# Tuning a minibinder against a DUF3303 domain-containing protein

The target is a DUF3303 domain-containing protein from Actinomycetota, and the sequence used here may be just one domain of it. Its binding site lies mainly on a β-sheet, which offers a strand edge for backbone pairing and a face for side-chain packing.

Target sequence: MAVFNGALPILPGKEQGGRDFAAACMGERRKGFEAQLARSGLTRETWALQETPMGSFMLVWFEAPDIEKAFTDLATTGDEFTAWFRDQVKDVTGVDLGAPPESPPPDVLVDWTS

The binder has 90 residues. Its first strand pairs with the target's N-terminal strand, its third helix lies across the sheet, and other parts reach the target's C-terminal stretch.

Starting binder sequence: MFLYNYVMDFDENNDLLSAGAGMIYIDGDEELGYREVLARFSPEKRRRFKANIRRAIRAFARLVKSRASARDFFRAQREALEGFVEILLS

Backbone model:
């Protein structure tokens, strides 16, 4: 089991858009959202909006068997829901889930095996 | 504007196997990754930043092990984020 947790910046003035996006995923878009979660094997997906002195953030925590595959699925699934989902994330945060990663690989701080 | 995250892997007993942290910082036309941001810090600020990451990873690992509530997860995520904001603004 793997965990992704992160803080995605919310663009200035997009806080209500973020709330509306979350509400749509749990409302009118719920079937598509659940299908995407199932495609990637997610067992938990939680979002919270957090204000800070550096702006607003969407706090994300999700659990899946493979985090890289979960993001690849979001980037490459060609159905209408996932296209809408990527557009919403880009509108609220500026992050394009369909684009190749631009950051360097993570700095591994703990890598213990028995 | 910045974005950061943790990716953590756990065994079948919910014990931590590995953890990584990632960061993107955007300032005007510059886009800086984790190592580039750290390279611009003083040695003390870099040490505080890395300590904040290790503390956050330990807190998250304890929460996974104990099957903590969503409220406990968000509290720990908020505390980690506020720690970074404090260091970045200092």
């Amino acid at each position: 089991m793997a965990v992704f947790n992160g803080a995605l910046p919310i663009l200035p003035g997009k806080e209500q858009g973020g709330r509306d996006f979350a509400a749509a995923c749990m409302g009118e878009r719920r079937k598509g959202f659940e299908a995407q979660l199932a495609r990637s094997g997610l067992t938990r997906e939680t979002w919270a909006l957090q204000e800070t002195p550096m702006g607003s953030f969407m706090l994300v925590w999700f659990e899946a068997p493979d985090i890289e595959k979960a993001f690849t699925d979001l980037a490459t699934t060609g159905d209408e829901f996932t296209a809408w989902f990527r557009d919403q994330v880009k509108d609220v945060t500026g992050v394009d889930l369909g684009a190749p990663p631009e950051s360097p690989p993570p700095d591994v701080l703990v890598d213990w095996t028995s | 504007m910045f974005l950061y995250n943790y990716v953590m892997d756990f065994d079948e007993n919910n014990d931590l196997l590995s953890a990584g942290a990632g960061m993107i910082y955007i300032d005007g036309d510059e886009e800086l990754g984790y190592r580039e941001v750290l390279a611009r810090f003083s040695p003390e600020k870099r040490r505080r930043f890395k300590a904040n990451i290790r503390r956050a990873i330990r807190a998250f690992a304890r929460l996974v092990k104990s099957r903590a509530s969503a409220r406990d997860f968000f509290r720990a995520q908020r505390e980690a984020l506020e720690g970074f904001v404090e260091i970045l603004l200092s």

Every structure here, and every gain, loss or neutral result, is computed rather than measured. Each design makes one edit to the best design so far and is compared with it.

## The first strand and first helix

M1W puts tryptophan at the tip of the binder's first strand, where methionine rests against target P9 and L11. The design ranks far worse than the start, and no reliable pose emerges for the complex. A rigid indole may fit poorly where a flexible side chain could adapt, though there are no new contacts to check this against.

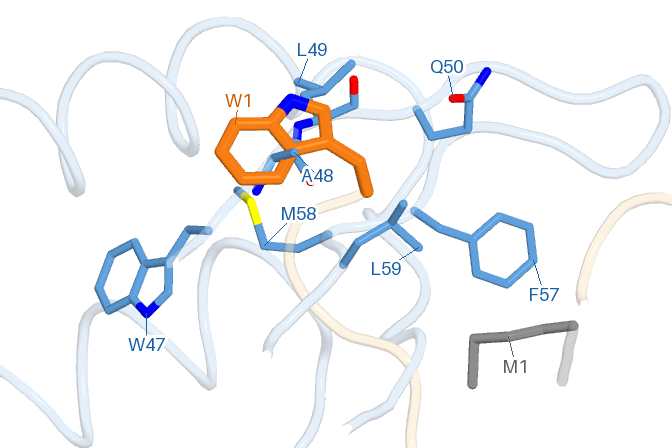
M1W laid onto the earlier design's pose, with the old side chain in gray, the new one in orange, and target residues including W47, Q50 and F57 in blue. Each close-up shows one of several predicted models, with close polar atoms joined by dashes; a bond that most other predictions lack is treated as absent in the text.

In the binder's first helix, Y34L replaces a tyrosine that lies against target D107. This edit is predicted to diminish binding sharply. The binder can no longer be placed with confidence, so any reason is tentative: leucine lacks the ring and hydroxyl that may suit an acidic neighbour.

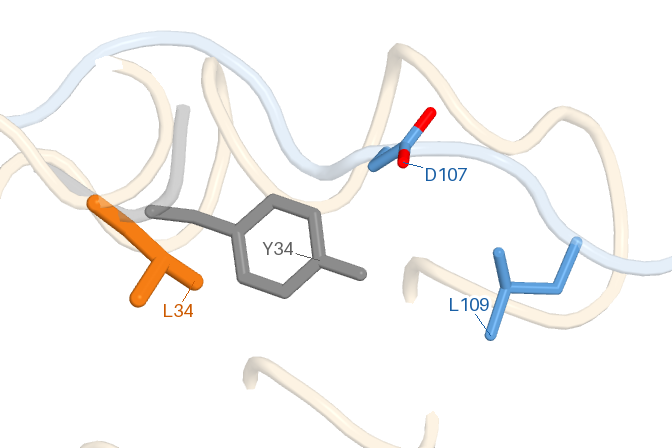
Y34L laid onto the earlier design's pose, beside target D107 and L109.

Back on the first strand, N5W exchanges a small polar binder residue touching target F4 for a large aromatic one. The design ranks better, and N5W is carried forward. The tryptophan still meets target F4, while binder E31 gains contact with target P101 and binder F2 loses target M54. An indole probably gives the phenylalanine a broader nonpolar partner than an amide does.

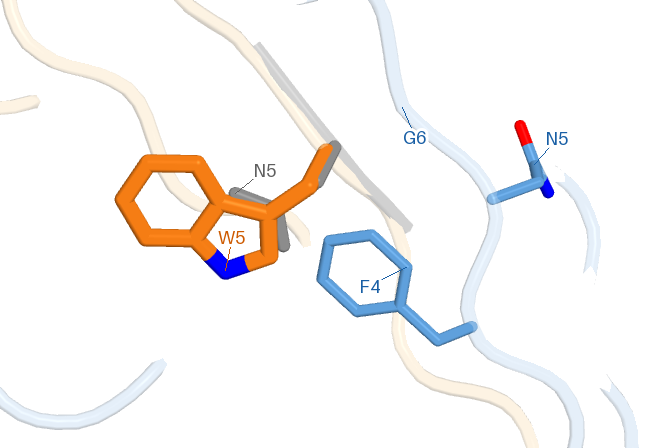
N5W beside target F4, N5 and G6.

## Helix contacts and the strand pairing

Binder Q77, in the third helix, lies against target N5, L59 and W61 and hydrogen-bonds to the backbone of target V60. With Q77M, the design ranks far worse, and its pose is uncertain. Methionine has a similar reach but cannot replace the amide's hydrogen bonding, which suggests that this polar link helps position the helix.

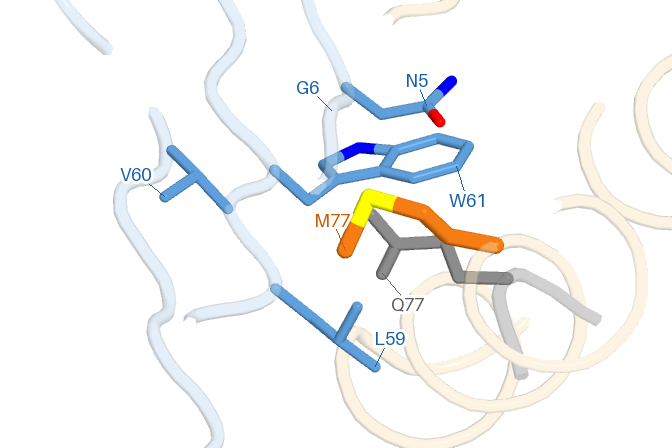
Q77M laid onto the earlier design's pose, near target N5, L59, V60 and W61.

R54Y changes an arginine in the binder's second helix that only grazes target L109. Binding is predicted to diminish greatly, and the complex has no dependable arrangement. So light an original contact does not explain so large a loss.

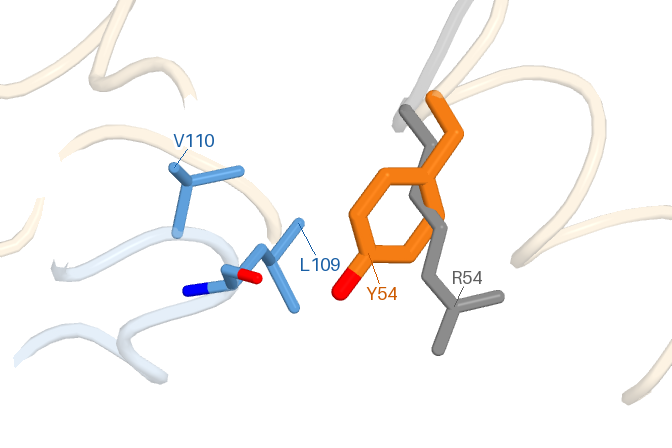
R54Y laid onto the earlier design's pose, with target L109 and V110.

Y6F removes the hydroxyl from a tyrosine in the binder's first strand, which both touches target N5 and pairs with its backbone. The edit is predicted to boost binding strongly, and it joins N5W in the best design so far.

Binder F6 keeps the backbone hydrogen bond but no longer packs against target N5, which now hydrogen-bonds to binder Q77. Binder L81 and V85 gain contacts with target Q50 and T52, respectively, while binder E31 loses target P101 and binder F74 loses target L59. Removing the hydroxyl may free the target's asparagine for a better partner and let the third helix settle.

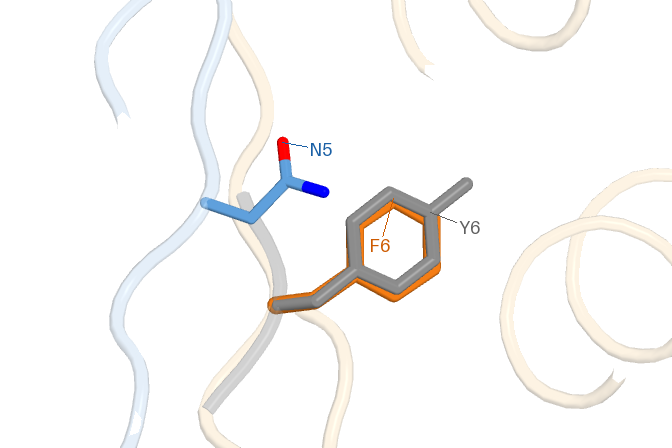
Y6F next to target N5.

L81A shortens the binder's third-helix leucine, which now sits among target Q50, T52 and F57. The result ranks far worse. Alanine makes no lasting contact, and although binder F74 regains target L59, binder Q77, V85 and L88 lose their packing against target W61, T52 and M54, respectively. The leucine appears to seat a whole stretch of helix.

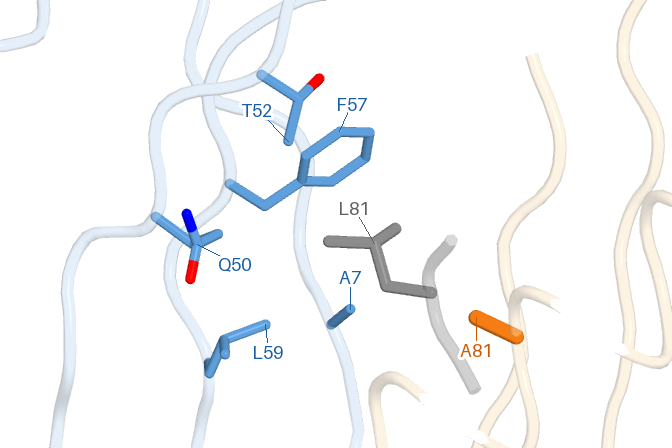
L81A among target A7, Q50, T52, F57 and L59.

Y4E places an acid in the binder's first strand, where tyrosine touches target A7 and pairs with its backbone. This is predicted to diminish binding substantially. Yet both interactions survive, and binder F2, M8 and L81 add packing against target M54, V3 and A7, respectively. The contacts do not account for the drop; the cost of partly burying a charge, or glutamate's weaker preference for strands, might.

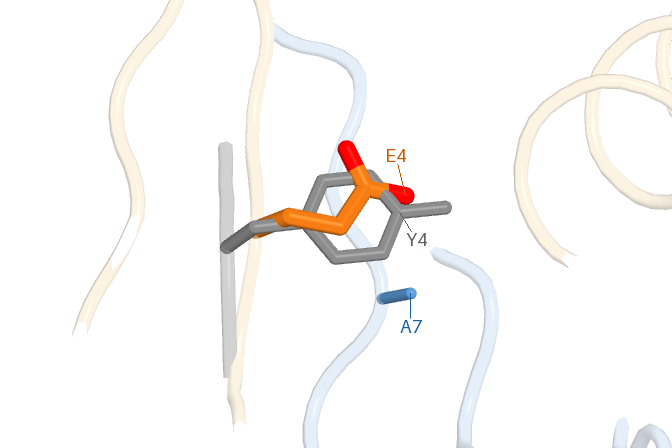
Y4E beside target A7.

## The third helix across the sheet

F73I trades a ring for a branched aliphatic side chain at a binder position touching target R44 and W61. This design ranks better, so the best design so far now carries N5W/Y6F/F73I. Isoleucine keeps the contact with target W61 and gives up the one with target R44, which instead forms a hydrogen bond with the backbone of binder A68. The smaller side chain may leave room for the arginine to reach that binder loop.

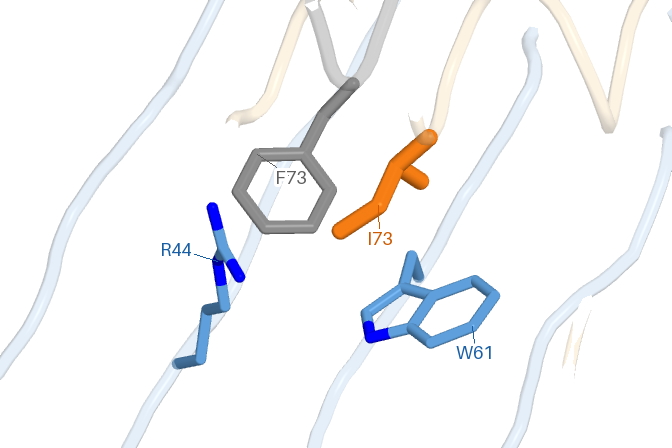
F73I with target R44 and W61.

Next door, binder F74 covers target T46, W47 and A48, and F74W enlarges its ring. Predicted binding is essentially unchanged, so phenylalanine stays. The tryptophan packs against target T46 and A48 and hydrogen-bonds to the threonine, but loses target W47. The gain and loss may cancel.

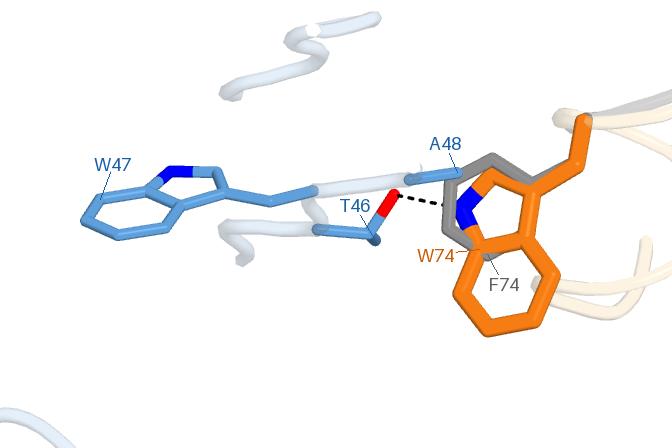
F74W near target T46, W47 and A48, with the old binder laid onto the new pose.

F74I instead removes the ring that spans target T46, W47 and A48. The design ranks about level with the best design so far and is not kept. Isoleucine reaches only target A48, while binder I73 picks up target R44 and binder L81 picks up target L59. Neighbouring residues seem able to compensate for a smaller hydrophobic group here.

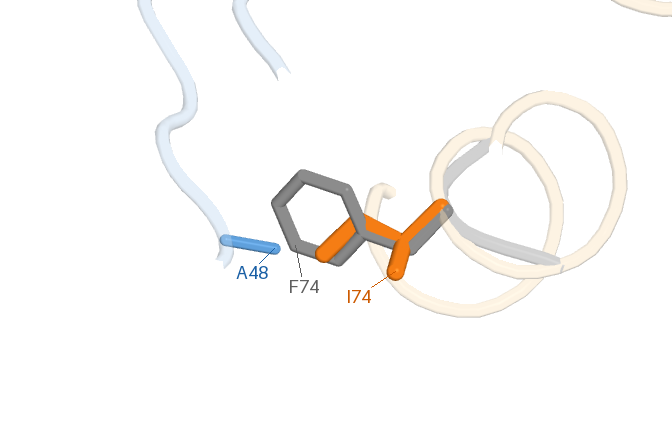
F74I beside target A48, with the old binder laid onto the new pose.

L81A is now made with F73I in place, again trimming the binder leucine that meets target Q50, T52 and F57. Once more, the design ranks far worse. Alanine has no stable partner, binder V85 loses target T52, and binder Q77 loses its hydrogen bond to target N5, which binder F6 now packs against. A large loss in both backgrounds supports the idea that this position needs bulk.

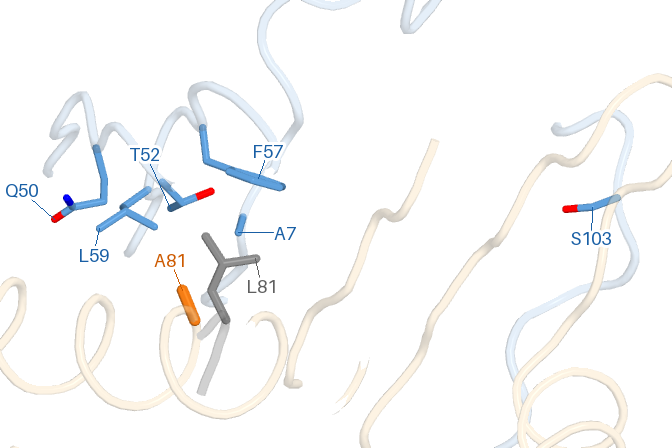
L81A in the binder carrying F73I, near target residues including Q50, T52 and F57.

R78D reverses the charge of a binder residue that leans on target Q50. The edit is predicted to diminish binding severely, and it leaves the pose unresolved. A short, negatively charged side chain may be poorly accommodated this close to the target's surface.

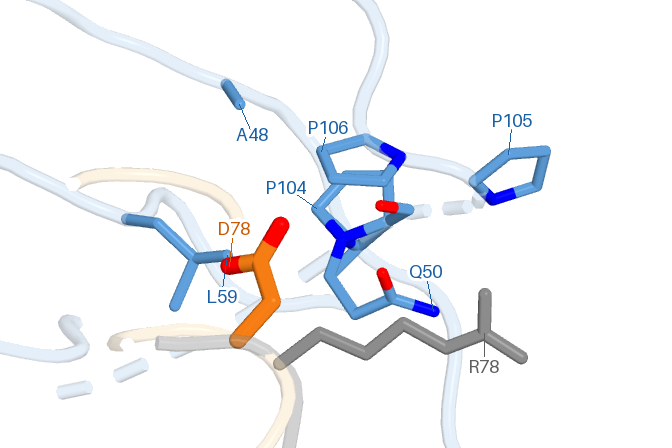
R78D laid onto the earlier design's pose, with target A48, Q50, L59 and P104 to P106.

R78S replaces the same binder arginine, against target Q50, with a small neutral residue. The ranking hardly moves, and arginine is retained. Serine forms a hydrogen bond with target Q50. Neither length nor positive charge seems essential here, which points to negative charge as the likelier problem with aspartate.

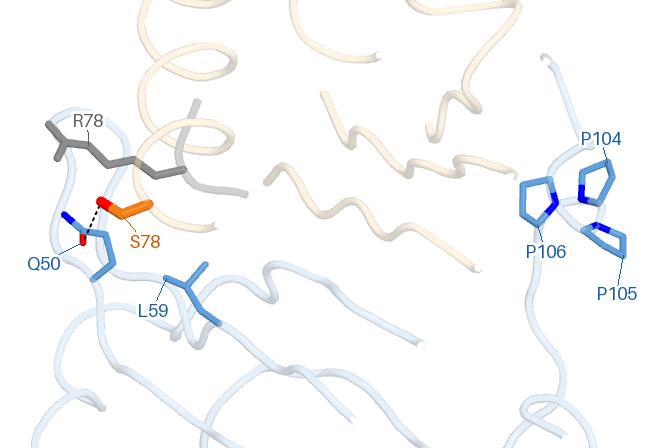
R78S with target Q50, L59 and P104 to P106.

## The binder's loop and chain ends

R67Q removes a charge from the loop before the binder's third helix, where arginine has no consistent contact with the target. The predicted effect on binding is neutral, and the edit is set aside. Glutamine finds no regular partner either, as might be expected of a position facing solvent.

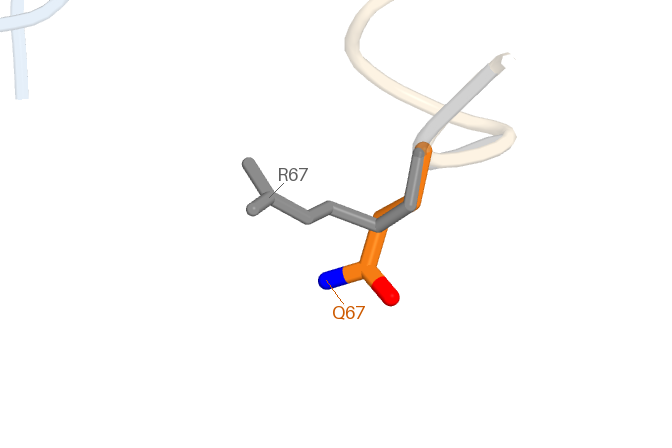
R67Q with the old binder laid onto the new pose and no target residue close enough to draw.

Near the binder's C-terminus, L89Q puts a polar side chain in place of a leucine touching target M54. This design ranks about the same, so leucine remains. Glutamine preserves the contact, perhaps using its methylene groups while its amide stays exposed to water.

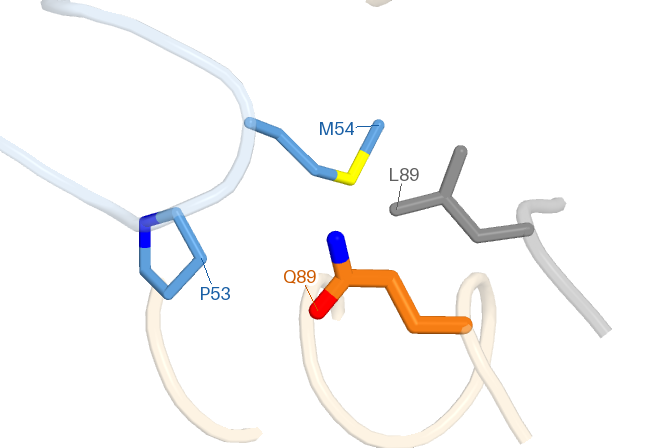
L89Q beside target P53 and M54.

Near the other end of the binder, L3V shortens a first-strand leucine resting on target P9. It is predicted neither to boost nor to diminish binding appreciably, and it is not carried forward. Valine still reaches the proline, so a smaller nonpolar side chain appears sufficient.

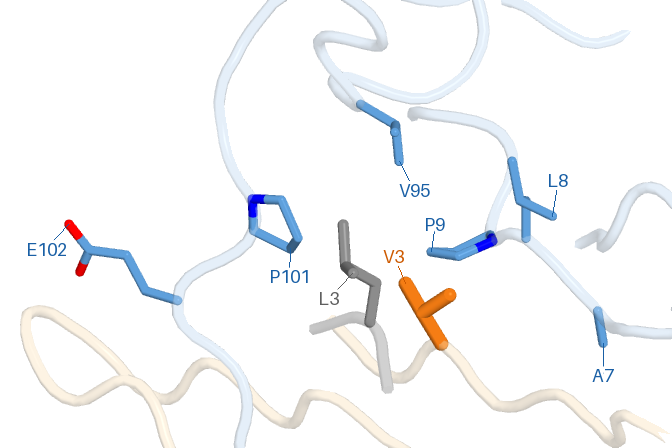
L3V near target residues including A7, L8 and P9.

Y4I substitutes isoleucine for the binder tyrosine that packs against target A7 and pairs with its backbone. The design ranks on a par with the best design so far, and tyrosine stays. The backbone hydrogen bond persists without the packing, while binder L3, L81 and V85 gain contacts with target L8, A7 and P53, respectively. Set beside Y4E, this suggests that the position needs an uncharged, strand-friendly residue more than it needs a ring.

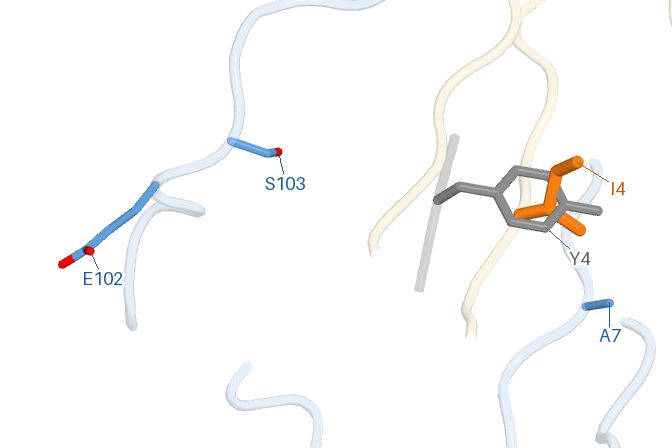
Y4I with target A7, E102 and S103.

## The interface as a whole

The best design overall is N5W/Y6F/F73I. It ranks far better than the start, and its interface is predicted with confidence.

Final binder sequence: MFLYWFVMDFDENNDLLSAGAGMIYIDGDEELGYREVLARFSPEKRRRFKANIRRAIRAFARLVKSRASARDIFRAQREALEGFVEILLS

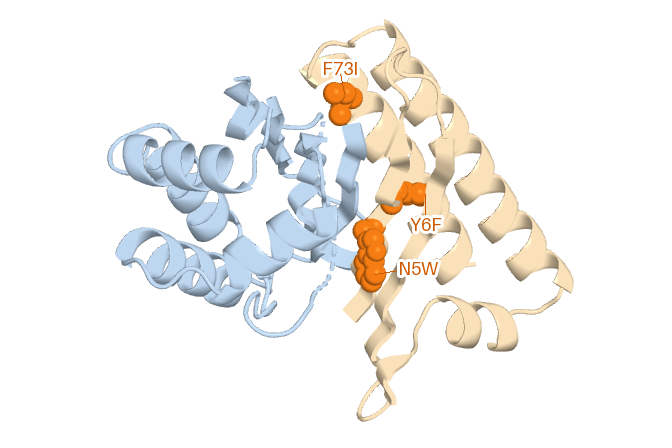
The whole final complex, with the target in pale blue, the binder in pale orange and the side chains changed by N5W/Y6F/F73I as orange spheres.

The predictions favor a binder that extends the target's sheet, with binder positions 4, 6, 8 and 10 pairing backbone to backbone with target A7, N5, V3 and M1. Side chains matter even when that pairing is intact. On the binder strand, tryptophan is preferred to asparagine at 5, against target F4, and phenylalanine to tyrosine at 6. Position 4 accepts tyrosine or isoleucine.

On the face of the sheet, the predictions favor hydrophobic packing around a polar anchor. Binder F60, V64 and I73 gather on target W61, with isoleucine preferred to phenylalanine at 73. Binder Q77 supplies an amide for target N5 and the backbone of target V60, and binder L81 fills the space beside target Q50, T52 and F57. There is more freedom at binder position 74, which takes several bulky hydrophobic residues, and at 3, 67 and 89.

The binder edits to avoid, by these predictions, are acids at 4 or 78, methionine at 77 and alanine at 81. Binder M1W, Y34L and R54Y are also strongly disfavored, for less clear reasons. The modelled interface does best with a well-paired, largely nonpolar strand and a helix that keeps both its glutamine hydrogen bonds and its leucine packing.